User: The target is a DUF1493 family protein from an unclassified Caulobacter.

Target sequence: MSREEARDRVVAKLRELTFLKDKPIADDTEVYADLAIDGDDLEDLALWMARTFGVDVSRAELGRFAPEAGKPALGWFGLRAYKSLTVADLLDAVETKRWPAR

Starting nanobody, numbered sequentially along the chain: QVQLVESGGGSVQAGGSLRLSCAASGYTYSIKAIAWFRQAPGKGDERVAVIVTSTGATNYADSVKGRFTISQDNAKNTVYLQMNSLKPEDTALYYCASARRSGGPDGFDNWGQGTQVTVSS

Predicted structure:
Amino acid sequence: MSREEARDRVVAKLRELTFLKDKPIADDTEVYADLAIDGDDLEDLALWMARTFGVDVSRAELGRFAPEAGKPALGWFGLRAYKSLTVADLLDAVETKRWPAR
Amino acid sequence: QVQLVESGGGSVQAGGSLRLSCAASGYTYSIKAIAWFRQAPGKGDERVAVIVTSTGATNYADSVKGRFTISQDNAKNTVYLQMNSLKPEDTALYYCASARRSGGPDGFDNWGQGTQVTVSS
Repeated sequence: MSREEARDRVVAKLRELTFLKDKPIADDTEVYADLAIDGDDLEDLALWMARTFGVDVSRAELGRFAPEAGKPALGWFGLRAYKSLTVADLLDAVETKRWPAR
Repeated sequence: QVQLVESGGGSVQAGGSLRLSCAASGYTYSIKAIAWFRQAPGKGDERVAVIVTSTGATNYADSVKGRFTISQDNAKNTVYLQMNSLKPEDTALYYCASARRSGGPDGFDNWGQGTQVTVSS
């Protein structure tokens, strides 16, 4: 599968998961900061990456990248430092078969 | 469960403004997003604005961009829709809904009863 083919599939999945349907999606687009994908939706993304591309997510620490499901952020608009996770990082994970490290 | 109660509807002349409120209660930690929808007579539902509660990120329908603003007050578990430059075409039943997951059609699983907005010429 080419990187461009993987990108098309990743972008389509991100479109499905985000409430921000009009947001442009480029390689530098942030999964959390730009698309607000967190909690169960981020977990669904990781599992979908594993199913679709064979990405190893067994050691994924999703809470490093976004608030976890069922756990409140600091208030509704919580200010926590989350590690960057971009579309490019997801495409790199498809190539390496490993979810991005801490 | 989550309960949503809308308020702030009413009648206004074209060019006017209204502010709607959506007060959330119950298990509000489960809420990932709150959206405002509207239903005009003889038309389907339209999602006019959404806010993602964790980030404050927003999205708007093209029909209301630049005129409507969605916002939240975390201390009151309340989401607002500020509607400016109202047009007769904005006449509708406005209601809020909450979602626990992604923005697909089945993502909004709790709905308010709605508040009527009427904009006259």

Model: Every structure and binding outcome here is computed, not measured.

User: In the first round, is the binder edit Gly103Ala expected to enhance or reduce affinity?

Model: Neither, by prediction. In CDR3, Gly103 grazes the target from Glu16 to Phe19 and at Lys21, while alanine only brushes Leu17 and Asp41. The binder's Ser54 and Ser102 lose contacts with target Asp38 and Leu17, at no apparent cost. The starting design remains the parent sequence.

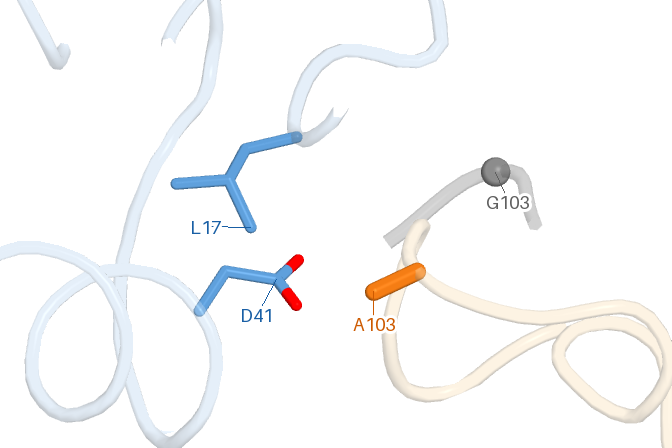
Gly103Ala near target Leu17 and Asp41, with the old binder overlaid on the new pose, the old side chain gray, the new orange and target residues blue. Only one of the repeated predictions is pictured each time, with dashes for its possible hydrogen bonds; a bond that most other predictions lack is treated as absent in the text.

User: Does Ser102Ala weaken or strengthen the predicted grip?

Model: It strengthens it. Serine at this CDR3 position rests on target Leu17 and makes a backbone hydrogen bond to Asp41. Alanine keeps both and also meets Thr18 and Phe19, while the binder's Gly103 gains a backbone bond to Asp41. A small nonpolar group probably fits this spot more snugly. The edit joins the parent sequence.

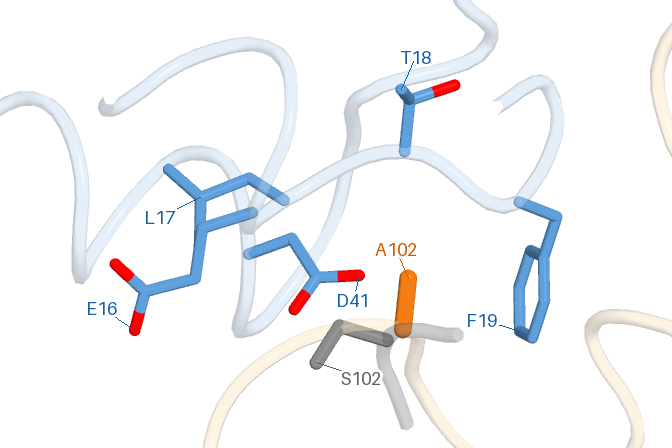
Ser102Ala with target Leu17, Thr18, Phe19 and Asp41.

User: Consider Ser54Leu with Arg101Ala. Do they raise, lower or preserve modelled binding?

Model: They lower it sharply, leaving no reliable pose. Ser54 in CDR2 only skims target Tyr32 and Asp38, whereas Arg101 in CDR3 forms salt bridges with Asp41 and Asp44. Losing that charge is a plausible cause, though the leucine may contribute. Neither is kept.

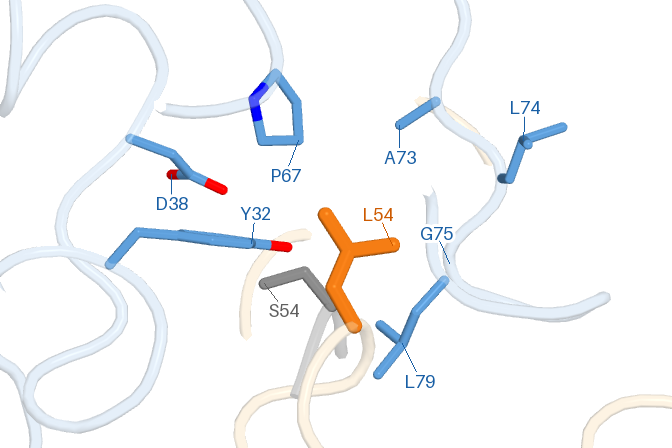
Ser54Leu with target Tyr32 and Asp38.

User: Say whether Ser54Asn with Asn59Arg raises predicted binding.

Model: It doesn't; it lowers it. Asn54 reaches further than serine, lying against target Tyr32 and hydrogen bonding to Asp38. Also in CDR2, Asn59 has only faint contact with target Leu20 and Asp22. Arginine presses on both and pairs with Asp22, but approaches the positive Lys23, and that repulsion may outweigh the gains. Both edits are dropped.

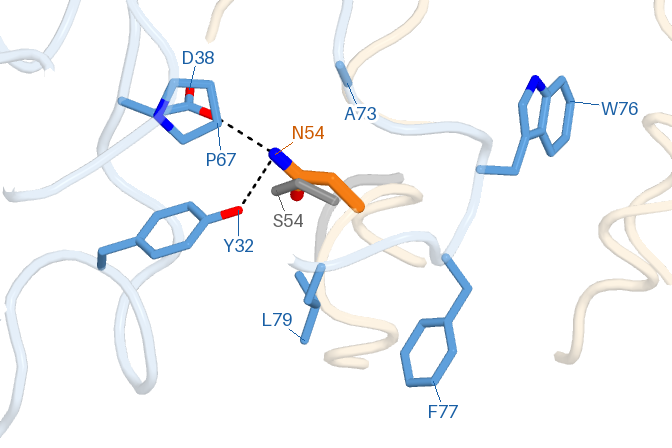
Ser54Asn with target Tyr32, Asp38 and Trp76.

User: Is Ser54Asn with Asp109Gln expected to enhance or reduce affinity?

Model: It is expected to enhance it. Asn54 again meets target Tyr32 and Asp38, and now also hydrogen bonds to the Ala36 backbone. CDR3 position 109 has no lasting contact either way, but removing its negative charge may suit this acidic surface, and the binder's Arg100 gains a salt bridge to target Asp40. Both edits are kept, and the result casts suspicion on Arg59 in the previous round.

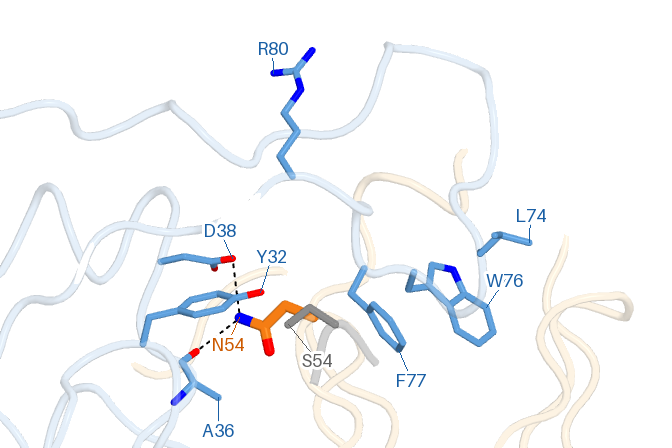
Ser54Asn with target Tyr32, Ala36 and Asp38.

User: Does Arg101Tyr weaken or strengthen the modelled grip?

Model: It weakens it greatly. Tyrosine still leans on target Asp40, as arginine does, but the salt bridges to Asp41 and Asp44 vanish. A neutral ring apparently cannot replace a positive charge against these helical aspartates. Arg101 stays.

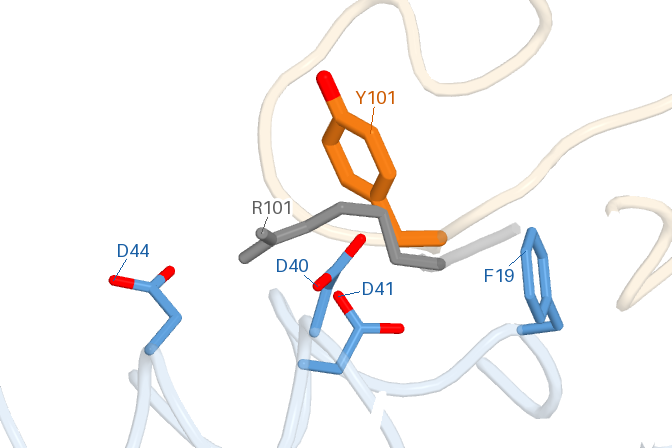
Arg101Tyr with target Asp40, Asp41 and Asp44.

User: Consider Ala33Gly, Thr55Ile, Thr58Ala and Pro105Asp together. Is predicted binding raised, lowered or preserved?

Model: It is raised. In CDR2, Ile55 covers target Tyr32 and Ala36 as threonine does, with a greasier side chain that may suit them better. Gly33 in CDR1 eases off target Phe19, while neighboring Lys32 gains a hydrogen bond to the target's Ala36 backbone. Position 58 still just grazes target Leu20, and 105 makes no stable contact. All four enter the parent sequence, with no way to divide the credit.

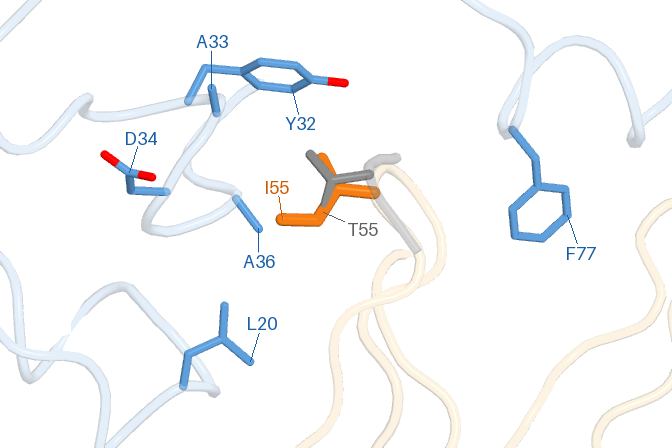
Thr55Ile with target Tyr32, Ala33 and Ala36.

User: Say whether Tyr29Lys with Thr53Arg raises computed binding.

Model: It does. Tyr29 in CDR1 brushes target Ala73 and Trp76, and Thr53 in CDR2 rests on Phe77, yet neither replacement holds a contact. The binder's Asn54 does settle against target Ala36. Added positive charge might help near an acidic target, but the contacts leave the gain largely unexplained. Both are carried forward.

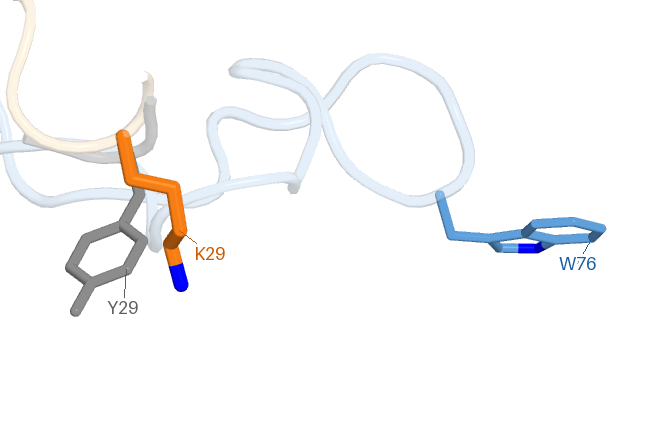
Tyr29Lys with target Trp76.

User: Are Val52Ala and Arg53Thr together expected to enhance or reduce affinity?

Model: They are expected to enhance it. Val52 in CDR2 sits against target Phe19, Leu20 and Ala36, whereas alanine only skims Phe19 and Ala36. Position 53 returns to threonine, still without steady contact, and the binder's Lys32 loses its bonds to target Ala36 and Asp41. These losses do not explain an improvement, though less bulk might ease the fit. Both edits are kept.

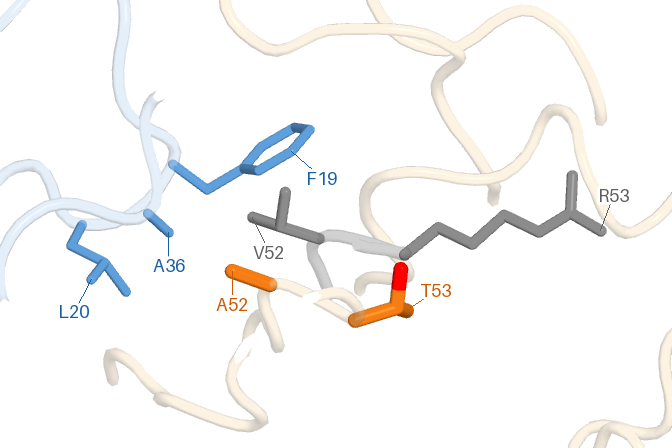
Val52Ala and Arg53Thr with target Phe19, Leu20 and Ala36.

User: Do Gly33Ser and Arg101Glu weaken or strengthen the predicted grip?

Model: They weaken it severely, and no credible pose emerges. Serine adds bulk where glycine grazes target Phe19. Glutamate replaces the salt bridges to target Asp41 and Asp44 with a charge they should repel, which seems the likelier cause. The parent sequence stands.

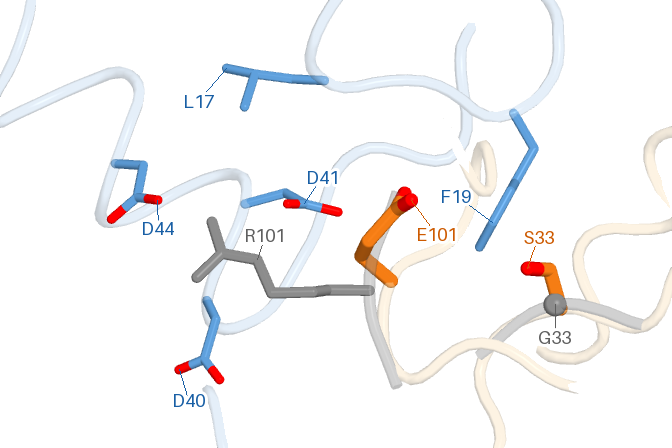
Arg101Glu and Gly33Ser, laid onto the earlier design's pose, with target Phe19, Asp40, Asp41 and Asp44.

User: Consider Arg101Met. Does it raise, lower or preserve modelled binding?

Model: It lowers it. Methionine lies along target Asp40 and Asp41 but cannot form arginine's salt bridges. The drop is milder than with tyrosine, perhaps because the flexible chain fits better and the binder's Arg100 pairs with target Asp40. The edit is discarded.

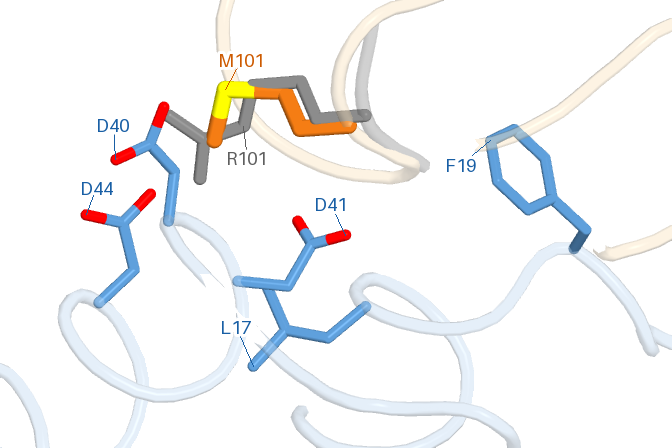
Arg101Met with target Asp40, Asp41 and Asp44.

User: Say whether Ala102Leu with Gly103Arg raises predicted binding.

Model: It doesn't; it lowers it a great deal. Leu102 stays on target Phe19 but trades Thr18 for Ala36. Arg103 forms salt bridges with target Glu16 and Asp44, yet loses glycine's backbone bond to Asp41. Two large side chains may crowd this part of CDR3 despite the favorable charges. Neither is retained.

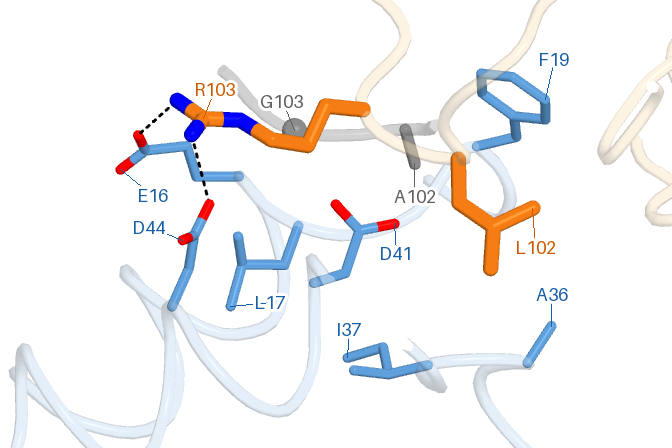
Ala102Leu and Gly103Arg with target Glu16, Phe19, Ala36, Asp41 and Asp44.

User: Is Asn59Glu with Phe108Leu expected to enhance or reduce affinity?

Model: It is expected to reduce it. Asn59 rests on target Leu20 and Asp22. Glutamate adds hydrogen bonds to that loop's backbone but brings a negative charge close to Asp22. In CDR3, leucine loses the contact Phe108 makes with target Phe19. Either the repulsion or the missing ring could be responsible, and the parent sequence is unchanged.

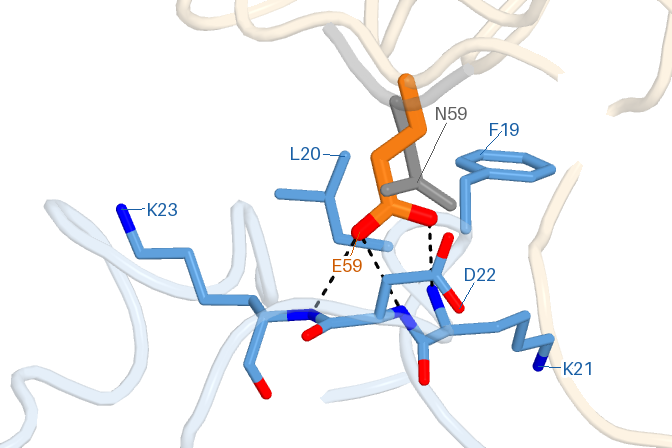
Asn59Glu with target Leu20, Lys21, Asp22 and Lys23.

User: Do Lys32Pro and Gly103Asn weaken or strengthen the computed grip?

Model: They weaken it greatly, and the pose moves. Proline keeps lysine's contact with target Phe19 but gives up the salt bridge to Asp38. Asn103 bonds to target Glu16 in place of glycine's backbone link to Asp41, and the binder's Arg101 swaps Asp41 for Asp40 as a salt-bridge partner. Both edits also restrict the backbone, so either could distort its loop. They are dropped.

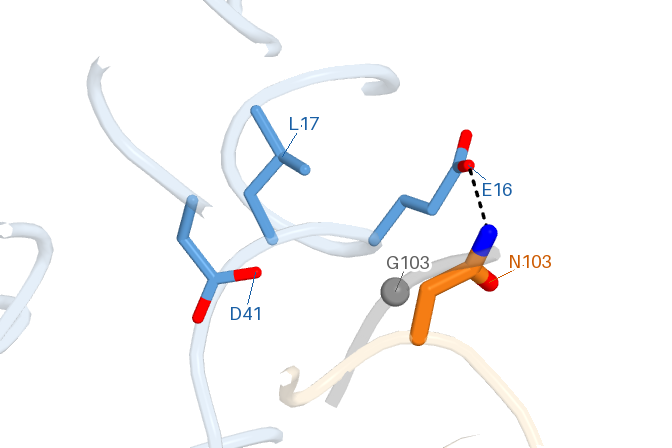
Gly103Asn with target Glu16, Leu17 and Asp41.

User: Consider Ala102Thr. Is predicted binding raised, lowered or preserved?

Model: It is lowered substantially. Threonine keeps alanine's contacts with target Thr18, Phe19 and Asp41, and adds hydrogen bonds to Asp41 and the Leu17 backbone, so the contacts alone do not explain the fall. Since alanine also outperforms serine, this site probably disfavors a buried hydroxyl or extra bulk. Ala102 stays.

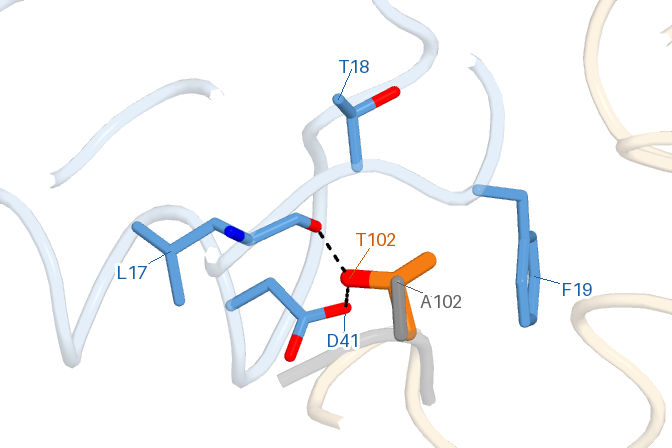
Ala102Thr with target Leu17, Thr18, Phe19 and Asp41.

User: Say whether Gly33Ser with Phe108Leu raises modelled binding.

Model: It doesn't; it lowers it sharply. Ser33 presses on target Phe19, which glycine only grazes, while Leu108 and the binder's Val50 both lose hold of that ring. This suggests that the cluster around Phe19 is disrupted, though neither edit is tested alone. Neither is kept.

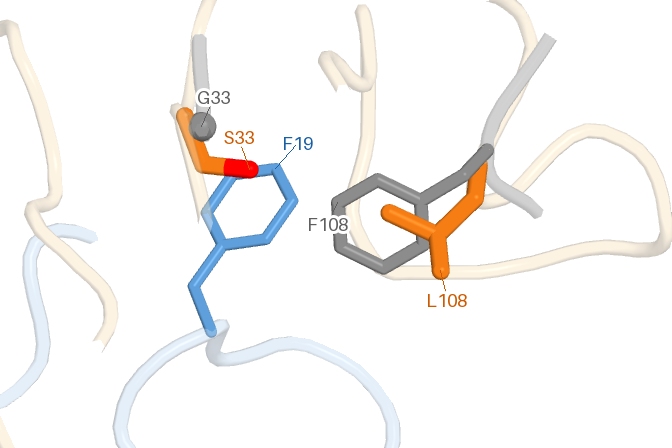
Gly33Ser and Phe108Leu with target Phe19.

User: Is Ile55Arg expected to enhance or reduce affinity?

Model: It is expected to reduce it greatly. Arginine leaves isoleucine's seat on target Tyr32 and Ala36, reaching Ala33 and Leu79 and forming a salt bridge with Asp34 close to the positive Lys23. The pose shifts, and the binder's Asn54 loses its hydrogen bonds to target Ala36 and Asp38. This site seems to prefer a compact, uncharged residue, so Ile55 remains.

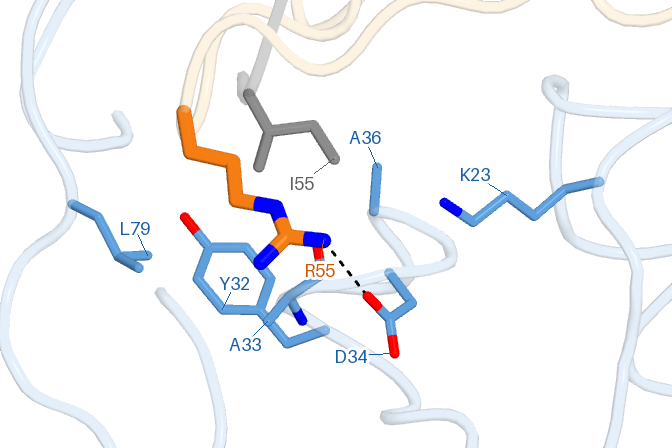
Ile55Arg with target Lys23, Tyr32, Ala33, Asp34 and Ala36.

User: Does Arg101Ile weaken or strengthen the predicted grip?

Model: It weakens it severely. Isoleucine only brushes target Phe19 and Asp41, losing arginine's contact with Asp40 and its salt bridges to Asp41 and Asp44. The binder's Lys32 picks up Asp41, apparently too little to make up for the missing charge. Arg101 is retained.

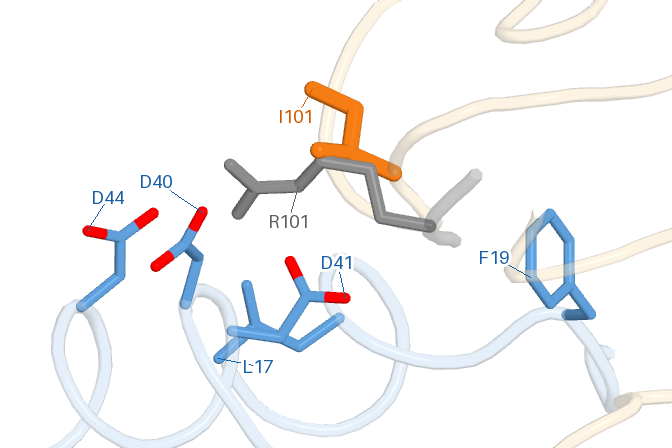
Arg101Ile with target Phe19, Asp40, Asp41 and Asp44.

User: Which design comes out best, and what does this target want from a binder?

Model: The best is the parent sequence from round nine, carrying Tyr29Lys, Ala33Gly, Val52Ala, Ser54Asn, Thr55Ile, Thr58Ala, Ser102Ala, Pro105Asp and Asp109Gln. It is predicted to bind far better than the start, with a confidently modelled interface.

Final sequence: QVQLVESGGGSVQAGGSLRLSCAASGYTKSIKGIAWFRQAPGKGDERVAVIATNIGAANYADSVKGRFTISQDNAKNTVYLQMNSLKPEDTALYYCASARRAGGDDGFQNWGQGTQVTVSS

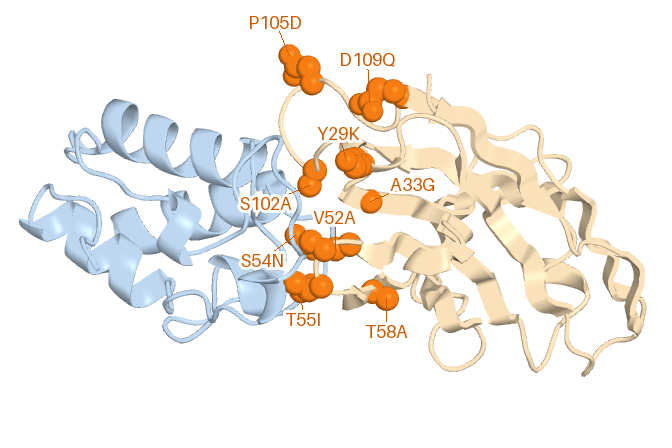
The final complex, with the target pale blue, the binder pale orange and side chains that differ from the start as orange spheres.

The predictions favor positive charge facing the target's aspartates, above all Arg101 against Asp41 and Asp44, with Lys32 at Asp38. Beside the arginine they favor small residues, Ala102 and Gly103, whose backbones bond to target Asp41. The target's Phe19 is best surrounded by the binder's Lys32, Val50, Ala99, Ala102 and Phe108, with little bulk at 33 and 52. In CDR2, the favored arrangement puts compact, nonpolar Ile55 on target Tyr32 and Ala36, hydrogen-bonding Asn54 at Ala36 and Asp38, and neutral Asn59 against Leu20 and Asp22.

The clearest things to avoid are losing the arginine at 101, putting a hydroxyl at 102 and placing arginine at 55. Combined edits also argue, less directly, against either charge at 59, large residues at 102 and 103, proline at 32 and leucine at 108. On this target, the predictions do not favor extra hydrogen bonds or salt bridges that come at the expense of this close fit.